# Side-chain replacements in a minibinder for phosphopantetheine adenylyltransferase

A glutamate projects from a helix at the chosen site on phosphopantetheine adenylyltransferase, a bacterial enzyme of coenzyme A biosynthesis. Beside it lies a largely nonpolar surface, which a 66-residue minibinder covers with two helices.

Target sequence: MKTKAIYPGSFDPITFGHLDLLKRSRKLFDDLTIAVVVNPHKKALFTIDERVKMIKQATKGYGDIKVDKFDGLLVSYAKKVKANVIIRGLRAIADFEYEFQMALVNRSLNNQLDMVYMMPSVEYTYLSSSIVREVSSLGGDVSKFVPPFIVDRLKEKLKNA

Starting binder sequence: MITEEEKDAIAKKLVDLGLEEIDKNPLVAAQLFEGAKELREQKTPEEIEEKAKQAEALIDRVLRSQ

Modelled complex:
Amino acid sequence: MKTKAIYPGSFDPITFGHLDLLKRSRKLFDDLTIAVVVNPHKKALFTIDERVKMIKQATKGYGDIKVDKFDGLLVSYAKKVKANVIIRGLRAIADFEYEFQMALVNRSLNNQLDMVYMMPSVEYTYLSSSIVREVSSLGGDVSKFVPPFIVDRLKEKLKNA
Amino acid sequence: MITEEEKDAIAKKLVDLGLEEIDKNPLVAAQLFEGAKELREQKTPEEIEEKAKQAEALIDRVLRSQ
């Protein structure tokens, strides 16, 4: 029986924190899908197609990683694609309390689905897409947070804002 | 009352200091970046002034620890 893992998120944009977790997850799971959430009620900096394209470029060389997009409930998507594991990063103690409650809810809705939480590397401990967007929008240098091609994408997108 | 320009200026101070701290104190840098985000998310004048005071206090603490 082959374990199918999904790594969900908005990835707006994907960061070195996400890439670090994906690289480590690839060592644990042969069947790994990055699942980009479509939320029409949340303002995203990048379109869903832009995010998928950037993820594919950033993960070249990580092996056979699938990239997919979904809307609606994560547990419904996981059931649809027959995923066994949801991978999440754990950044801080406040994140742990929220993630613990979500894991209990997700397990109650689908007992064939389990959550795996991975600790970030020290240098990426509090790194998130929202911090990348915030720092970039204030003119800060995000080259330590995202690959160079994404720095260029951020500059282009925020110049027109 | 704090204007939008003053709010952005404080947020930029937080970001600039965070980038300065990131290699030696990544957890401090994270606090500074989160403070900038939180300040710019506030909607009411009372919340903006409260978060701006917290941001200035954070900046002062970090500068004293350098």
């Amino acid at each position: 029986m082959k374990t199918k893992a999904i790594y969900p998120g908005s990835f707006d944009p994907i960061t070195f924190g996400h890439l670090d977790l994906l690289k480590r997850s690839r060592k644990l799971f042969d069947d790994l899908t990055i699942a980009v959430v479509v939320n029409p009620h949340k303002k995203a900096l990048f379109t869903i197609d832009e995010r998928v394209k950037m993820i594919k470029q950033a993960t070249k060389g990580y092996g056979d990683i699938k990239v997919d997009k979904f809307d609606g409930l994560l547990v419904s998507y996981a059931k649809k694609v027959k995923a066994n594991v949801i991978i999440r990063g754990l950044r801080a103690i406040a994140d742990f309390e929220y993630e613990f409650q979500m894991a209990l809810v997700n397990r109650s809705l689908n007992n064939q689905l389990d959550m795996v939480y991975m600790m970030p590397s020290v240098e990426y401990t509090y790194l998130s897409s929202s911090i990348v967007r915030e720092v970039s929008s204030l003119g800060g240098d995000v080259s330590k947070f995202v690959p160079p091609f994404i720095v260029d994408r951020l500059k282009e997108k925020l110049k027109n804002a | 009352m704090i204007t939008e320009e003053e709010k952005d200026a404080i947020a930029k101070k937080l970001v600039d200091l965070g980038l300065e701290e990131i290699d030696k104190n990544p957890l401090v840098a994270a606090q500074l970046f989160e403070g900038a985000k939180e300040l710019r998310e506030q909607k009411t004048p009372e919340e903006i002034e409260e978060k701006a005071k917290q941001a200035e206090a954070l900046i002062d603490r970090v500068l004293r620890s350098q």

All structures and changes in binding described here are computed, and none has been checked by experiment.

The target's helix carries that glutamate, Glu134, along with Ser130, Ile131, Val135, Ser137 and Leu138. Neighbouring loops supply Glu123, Tyr126, Leu127, Gly140, Lys144 and Phe145. On helix 1 of the starting binder, Ala11, Val15, Leu19 and Ile22 follow the target surface from Leu138 to Phe145, and Asp23 pairs with Lys144. On helix 2, Leu27 and Ala30 meet Tyr126, Phe33 covers the nonpolar centre, and Lys37 and Arg40 flank Glu134.

Each variant is compared with the parent sequence, meaning the best design obtained up to that point. Replacements are always in the binder.

## Glu134 and the flanking loops

The variant combining Leu27 to Met and Ala36 to Ser, both in helix 2, is predicted to gain affinity for the target. Ala36 only grazes the target's Glu134 and Leu138, whereas serine rests against Glu134 and forms a hydrogen bond with it. Met27 keeps the leucine's contact with target Tyr126 but loses that with Thr125. A hydroxyl placed beside a carboxylate is a plausible source of the gain, although the two replacements are not separated here. Both enter the parent sequence.

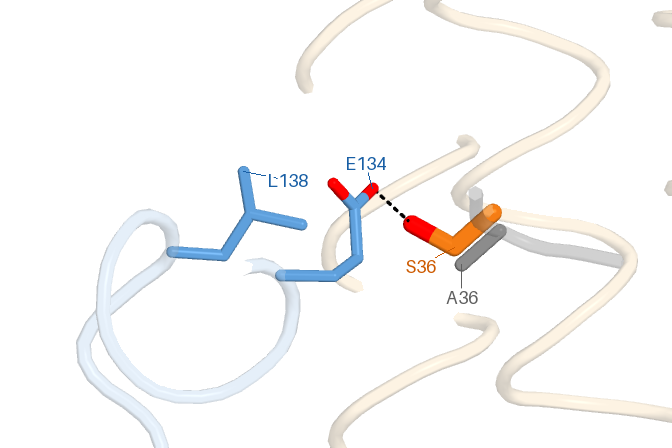
Ala36 to Ser beside Glu134 and Leu138, with the old side chain in gray, the new one in orange and target residues in blue. Each close-up shows one of several predicted models, with close polar atoms joined by dashes; a bond that most other predictions lack is treated as absent in the text.

With Ala30 to Ile and Arg40 to Asn in helix 2, modelled binding is far weaker than for the parent sequence. Ile30 adds target Ile131 to the existing contact with Tyr126. Arg40 forms a salt bridge with target Glu134, hydrogen-bonds to Ser137 and lies against Leu138, while the short, neutral asparagine offers only a hydrogen bond to Glu134. The lost charge and reach are the likelier cause, and the pair is discarded.

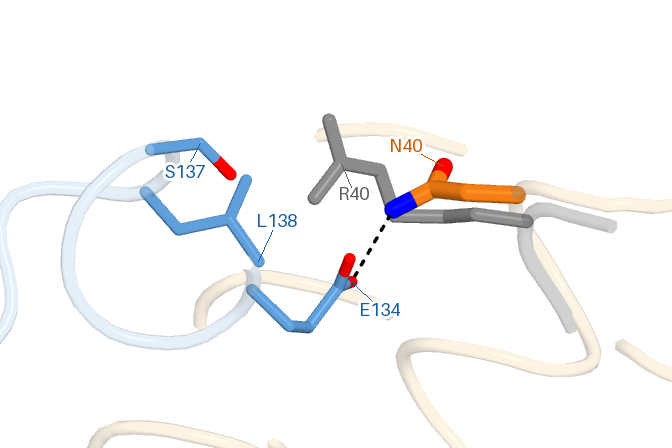
Arg40 to Asn, with target Glu134, Ser137 and Leu138.

In the variant with Lys12 to Met and Ile22 to Asn in helix 1, the computed interaction with the target is weaker. Met12 settles against target Leu138, which the lysine hardly reaches, and Asn22 still contacts Phe145. A polar amide is probably a poorer partner for that ring than isoleucine, but neither replacement is isolated. The parent sequence is unchanged.

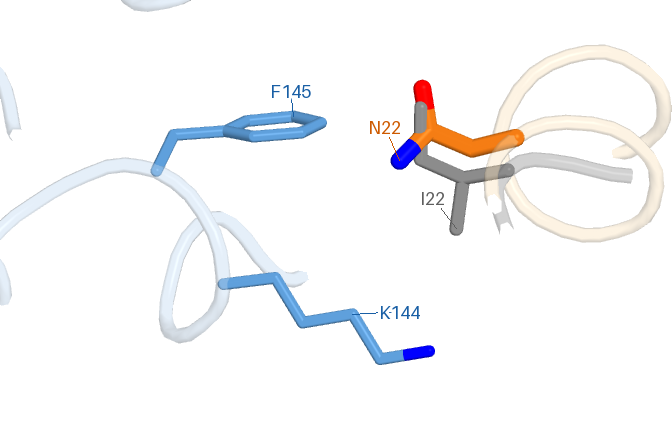
Ile22 to Asn, with target Lys144 and Phe145.

The Ser36 to His variant is expected to lose much of its affinity. No reliable arrangement of the complex emerges, so the histidine's contacts are unknown. Serine sits directly against target Glu134, and an imidazole ring may be too large for that space on helix 2. Serine stays.

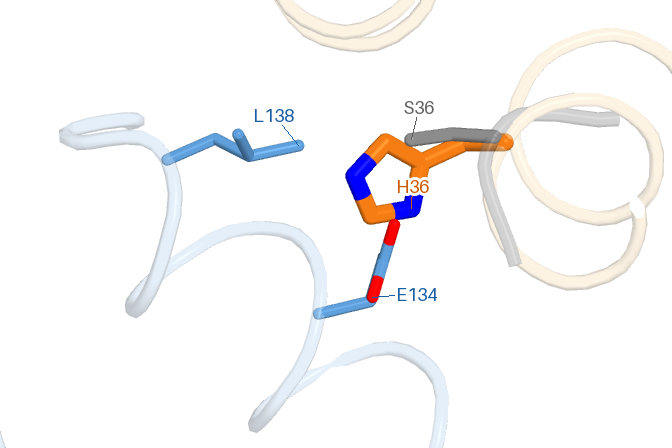
Ser36 to His near target Glu134 and Leu138, with the variant superimposed on the parent's pose.

## The Phe145 patch and the Glu134 edge

When Ile22 to Trp is assessed, the variant is predicted to bind more strongly than the parent sequence. From helix 1, isoleucine contacts target Phe145, while the broad indole spans both Phe145 and Leu127. Elsewhere, binder Lys12 gains contact with Leu138, and binder Lys37 loses its packing against Ser130. The gain probably comes from covering more nonpolar surface with a large, rigid ring. Trp22 is carried forward.

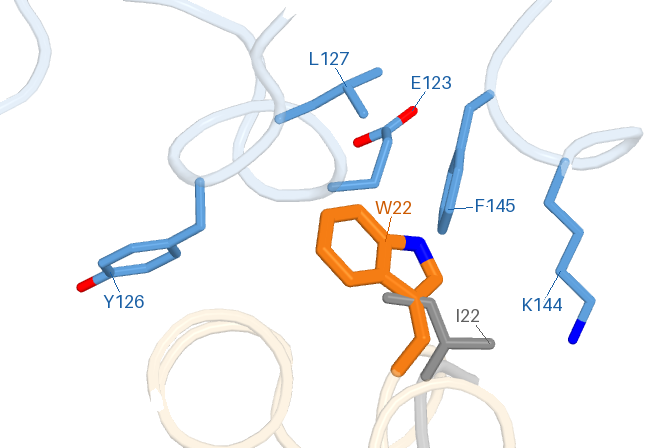
Ile22 to Trp among target Glu123, Tyr126, Leu127, Lys144 and Phe145.

With Ser36 to Arg and Arg40 to Tyr together, the modelled association is much weaker. The variant cannot be placed on the target with confidence. It gives up both helix 2 side chains that bond to target Glu134, and the new arginine, despite its complementary charge, may be too bulky for position 36. Either replacement could be responsible, and neither is kept.

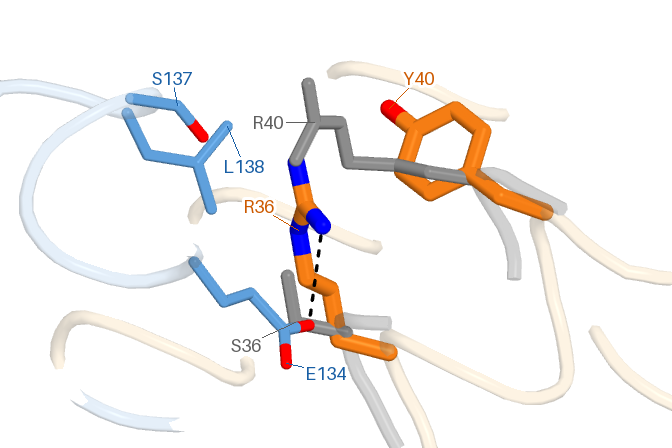
Ser36 to Arg and Arg40 to Tyr, with target Glu134, Ser137 and Leu138.

The Ser36 to Asn variant is predicted to suffer a large loss of affinity. Asparagine still hydrogen-bonds to target Glu134 but lacks the serine's close packing. Binder Arg40 also stops packing against Glu134, a backbone hydrogen bond between binder Lys37 and Glu134 disappears, and binder Lys12 leaves Leu138. Even a modestly larger side chain appears to disturb its neighbours, so hydrogen bonding alone is not enough here. Ser36 remains.

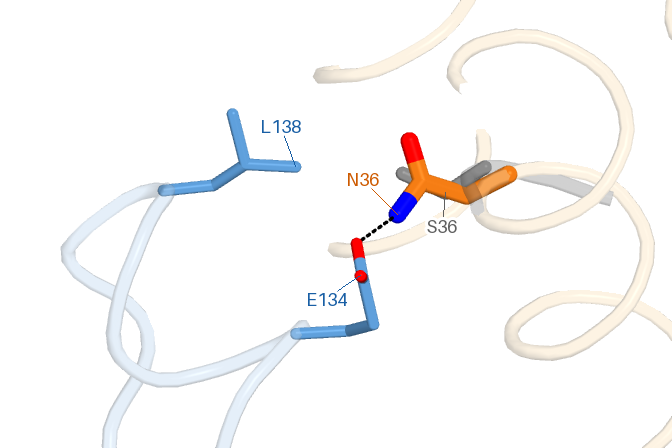
Ser36 to Asn, with target Glu134 and Leu138.

For Trp22 to Arg in helix 1 combined with Met27 to Lys in helix 2, computed binding is weaker than for the parent sequence. Arg22 keeps contact with target Phe145 and hydrogen-bonds to the backbone of Glu123, but gives up Leu127. Lys27 lies against Tyr126 as methionine does. Binder Lys37 regains its packing with Ser130, while binder Lys12 loses Leu138. The new polar contact may not repay the lost nonpolar coverage, though Lys27 could also contribute. Both replacements are dropped.

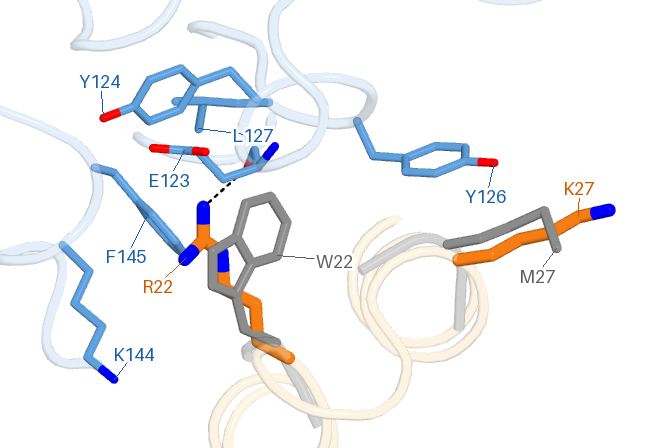
Trp22 to Arg and Met27 to Lys, with target Glu123, Tyr124, Tyr126, Leu127, Lys144 and Phe145.

In the Trp22 to Met variant, the interaction is also predicted to weaken. Methionine touches target Phe145 and Lys144 but not Leu127, and binder Lys37 and Lys12 shift as in the preceding variant. Because methionine is itself nonpolar, this result suggests that the size and flat shape of the indole matter as well as its hydrophobicity. Tryptophan is retained.

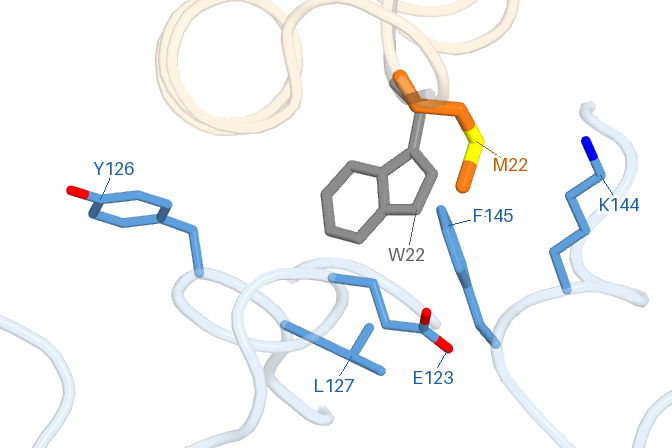
Trp22 to Met, with target Glu123, Tyr126, Leu127, Lys144 and Phe145.

The variant with Trp22 to Ala and Ser36 to Ala is expected to lose affinity sharply. Ala22 abandons target Leu127 and Phe145 and merely brushes Tyr126, while Ala36 cannot form the serine's hydrogen bond to Glu134. The backbone hydrogen bond between binder Lys37 and Glu134 is also lost, and binder Ala11 takes over from Lys12 at Leu138. Both helices lose contacts, so the loss cannot be assigned to one replacement. The parent sequence stands.

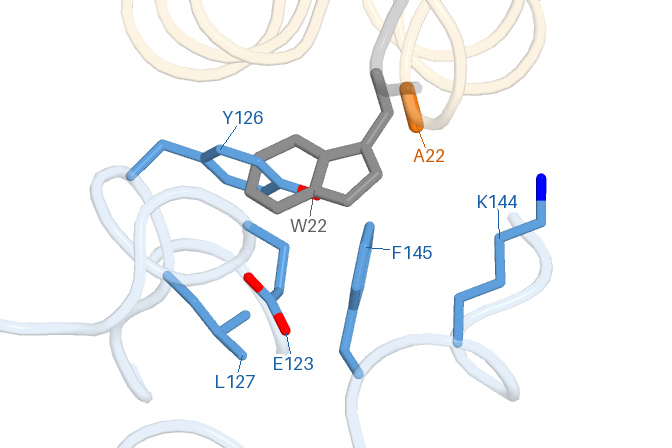
Trp22 to Ala, with target Glu123, Tyr126, Leu127, Lys144 and Phe145.

## The nonpolar centre and Tyr126

For Val15 to Phe in helix 1, modelled binding is far weaker, and the variant is rejected. Valine fits against target Val135, whereas the phenylalanine variant has no dependable bound position. The two surfaces probably approach too closely here to admit an aromatic ring.

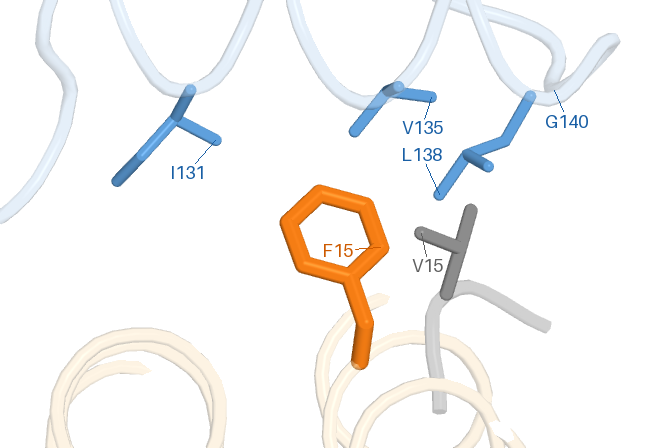
Val15 to Phe, with target Ile131, Val135, Leu138 and Gly140.

In the variant carrying Ala30 to Ile alone, the predicted interaction is about as strong as in the parent sequence. Isoleucine again reaches from helix 2 to target Ile131 as well as Tyr126, and binder Lys37 gains packing against Ser130, without a clear benefit. This tolerance points to Arg40 to Asn as the main liability in the earlier pair, although the parent sequence has since changed. Ala30 is kept.

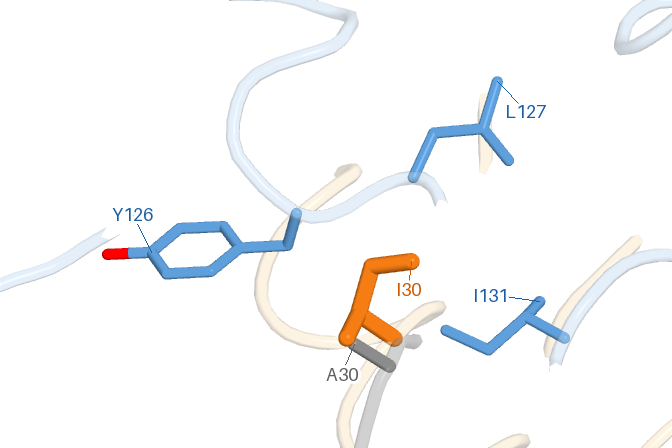
Ala30 to Ile, with target Tyr126, Leu127 and Ile131.

The Met27 to Val variant is predicted to keep roughly the affinity of the parent sequence. Both side chains contact target Tyr126 from helix 2, so the ring seems to accept nonpolar partners of different lengths. This indirectly favors Ser36 as the source of the first gain, without proving it. Met27 stays.

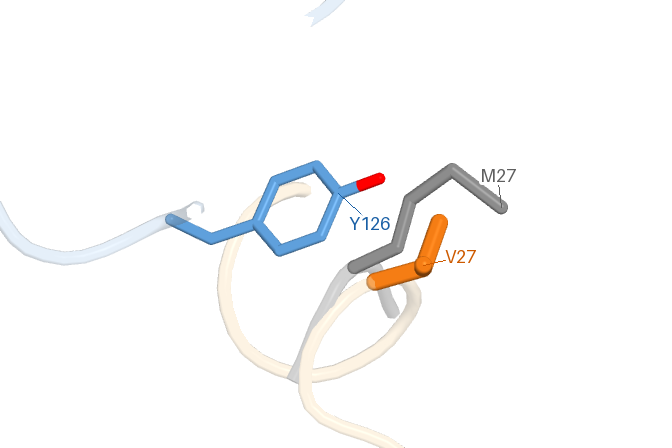
Met27 to Val beside target Tyr126.

With Leu19 to Phe in helix 1, computed binding is much weaker than for the parent sequence. Leucine nestles among target Val135, Gly140 and Phe145, but the modelling gives no trustworthy complex for phenylalanine. Glycine lets the leucine approach the target's backbone closely, which may leave little room for a wider, rigid ring. Leu19 is retained.

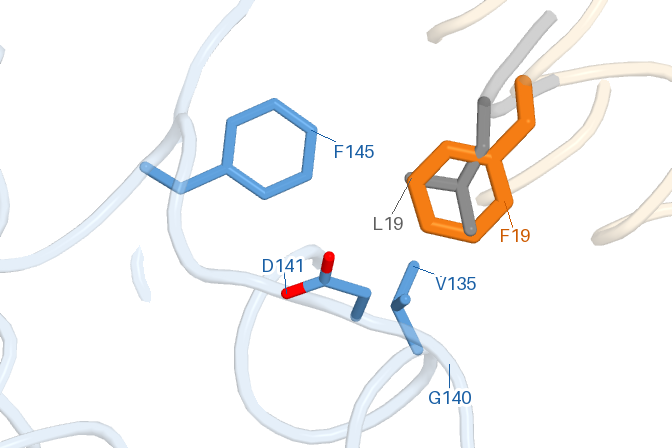
Leu19 to Phe, with target Val135, Gly140, Asp141 and Phe145.

In the Phe33 to Glu variant, the predicted association is far weaker. Phenylalanine extends from helix 2 over target Ile131, Val135 and Phe145, whereas the glutamate variant's placement is uncertain. The replacement presumably removes central hydrophobic packing and sets a negative charge against nonpolar side chains, close to the like-charged Glu134. It is discarded.

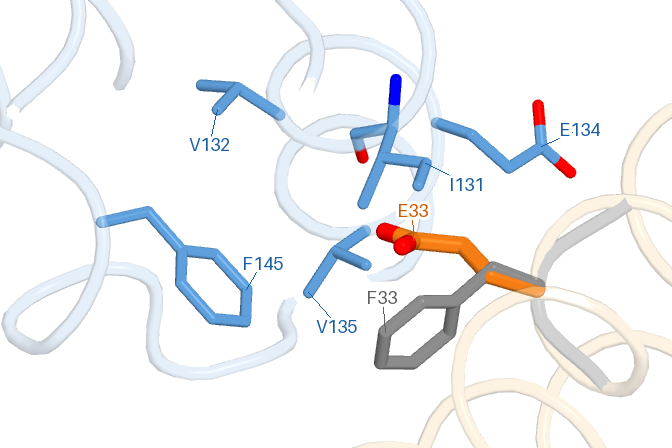
Phe33 to Glu near target Ile131, Val132, Glu134, Val135 and Phe145, with the variant superimposed on the parent's pose.

## The margins of the interface

The Lys7 to Arg variant is predicted to gain affinity. Neither side chain, early in helix 1, makes persistent contact with the target, and the only other change is that binder Lys12 leaves Leu138. The contacts do not explain the gain. Arg7 joins the parent sequence.

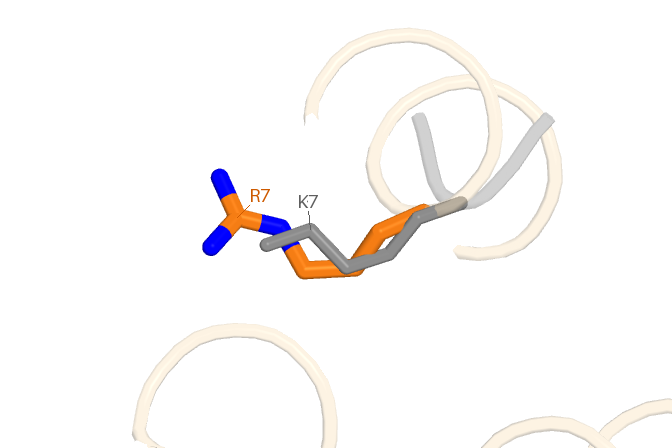
Lys7 to Arg, with no target residue near enough to be drawn.

For Leu14 to Ala, also in helix 1, modelled binding is about as strong as for the parent sequence. Neither residue engages the target consistently, which fits the lack of effect. With no advantage to the replacement, Leu14 remains.

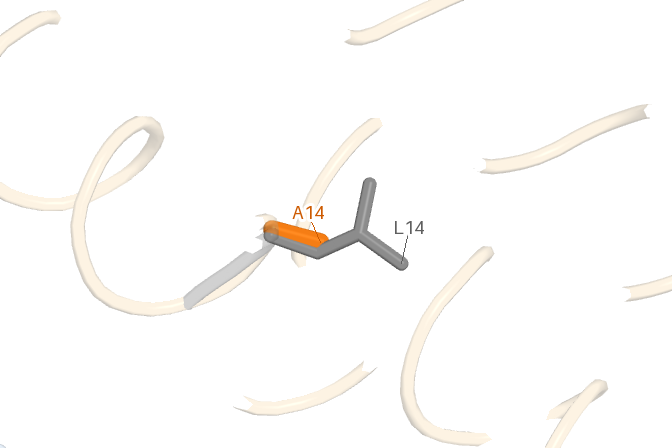
Leu14 to Ala, with no target residue within drawing range.

In the Arg40 to Met variant, the computed interaction is weaker. Methionine only skims target Glu134, giving up the salt bridge, the hydrogen bond to Ser137 and the contact with Leu138. Binder Ala11 moves against Leu138, which evidently does not compensate. Together with the asparagine result, this suggests that position 40 on helix 2 needs the charged, hydrogen-bonding tip of arginine as well as its length. Arg40 is kept.

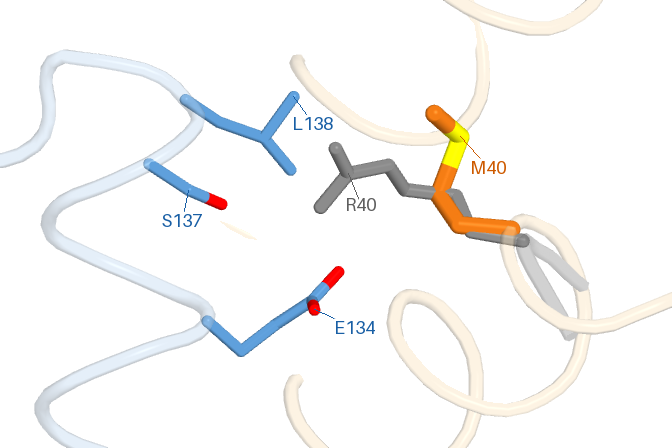
Arg40 to Met, with target Glu134, Ser137 and Leu138.

The Pro26 to Leu variant is expected to lose a great deal of affinity and is not adopted. Proline, at the start of helix 2, rests against target Tyr126, and no convincing complex is obtained with leucine. Proline often stacks well on aromatic rings and also restrains the backbone, so either the local fit or the geometry between the helices may suffer.

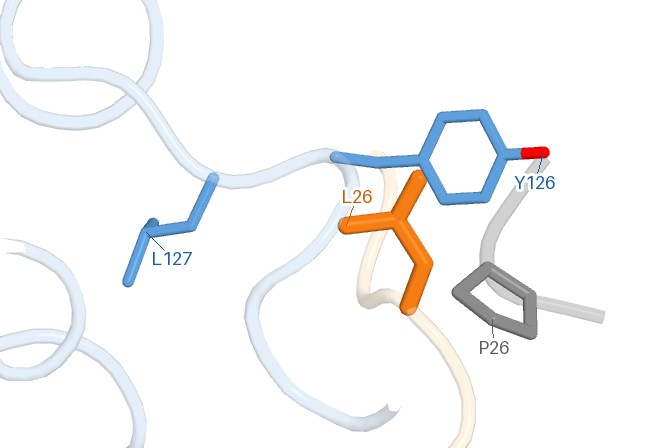
Pro26 to Leu near target Tyr126 and Leu127, with the variant superimposed on the parent's pose.

## The assembled interface

The best design carries Lys7 to Arg, Ile22 to Trp, Leu27 to Met and Ala36 to Ser. It is predicted to bind far more strongly than the starting binder, and its interface is modelled with confidence.

Final binder sequence: MITEEERDAIAKKLVDLGLEEWDKNPMVAAQLFEGSKELREQKTPEEIEEKAKQAEALIDRVLRSQ

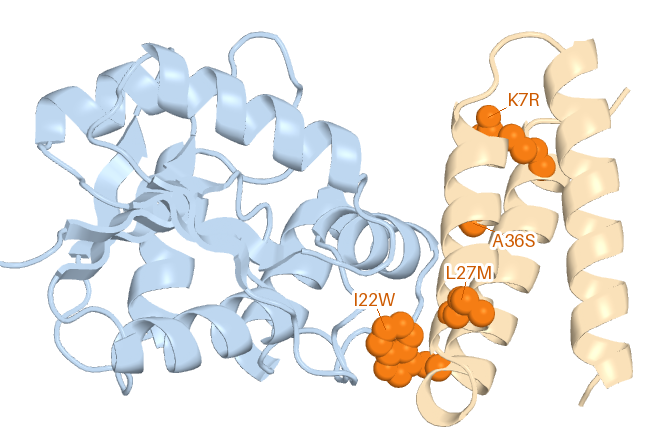
The whole final complex, with the target in pale blue, the binder in pale orange and side chains that differ from the start as orange spheres.

## What the target asks of a binder

The predictions favor a closely fitted nonpolar centre. Binder Val15 and Leu19 supply aliphatic side chains around target Val135, and Phe33 covers Ile131, Val135 and Phe145. Aromatic bulk at 15 or 19 and a negative charge at 33 are disfavored. Position 22 does reward a large ring: tryptophan, which reaches target Tyr126, Leu127 and Phe145 in the final model, is the best residue tried there.

Around target Glu134, the predictions favor a small hydroxyl at binder position 36 and arginine at 40, where it also reaches Ser137 and Leu138. Larger residues at 36 and uncharged ones at 40 are best avoided. Binder Lys37 hydrogen-bonds to Ser130 and Asp23 pairs with Lys144, although neither is tested by replacement.

At target Tyr126, proline is preferred to leucine at binder position 26, while position 27 accepts methionine or valine and position 30 accepts alanine or isoleucine. Arg7 is favored for reasons the interface does not reveal. Overall, the predictions favor added bulk where it can span Leu127 and Phe145, compact side chains where the surfaces already meet, and precisely sized polar partners for Glu134.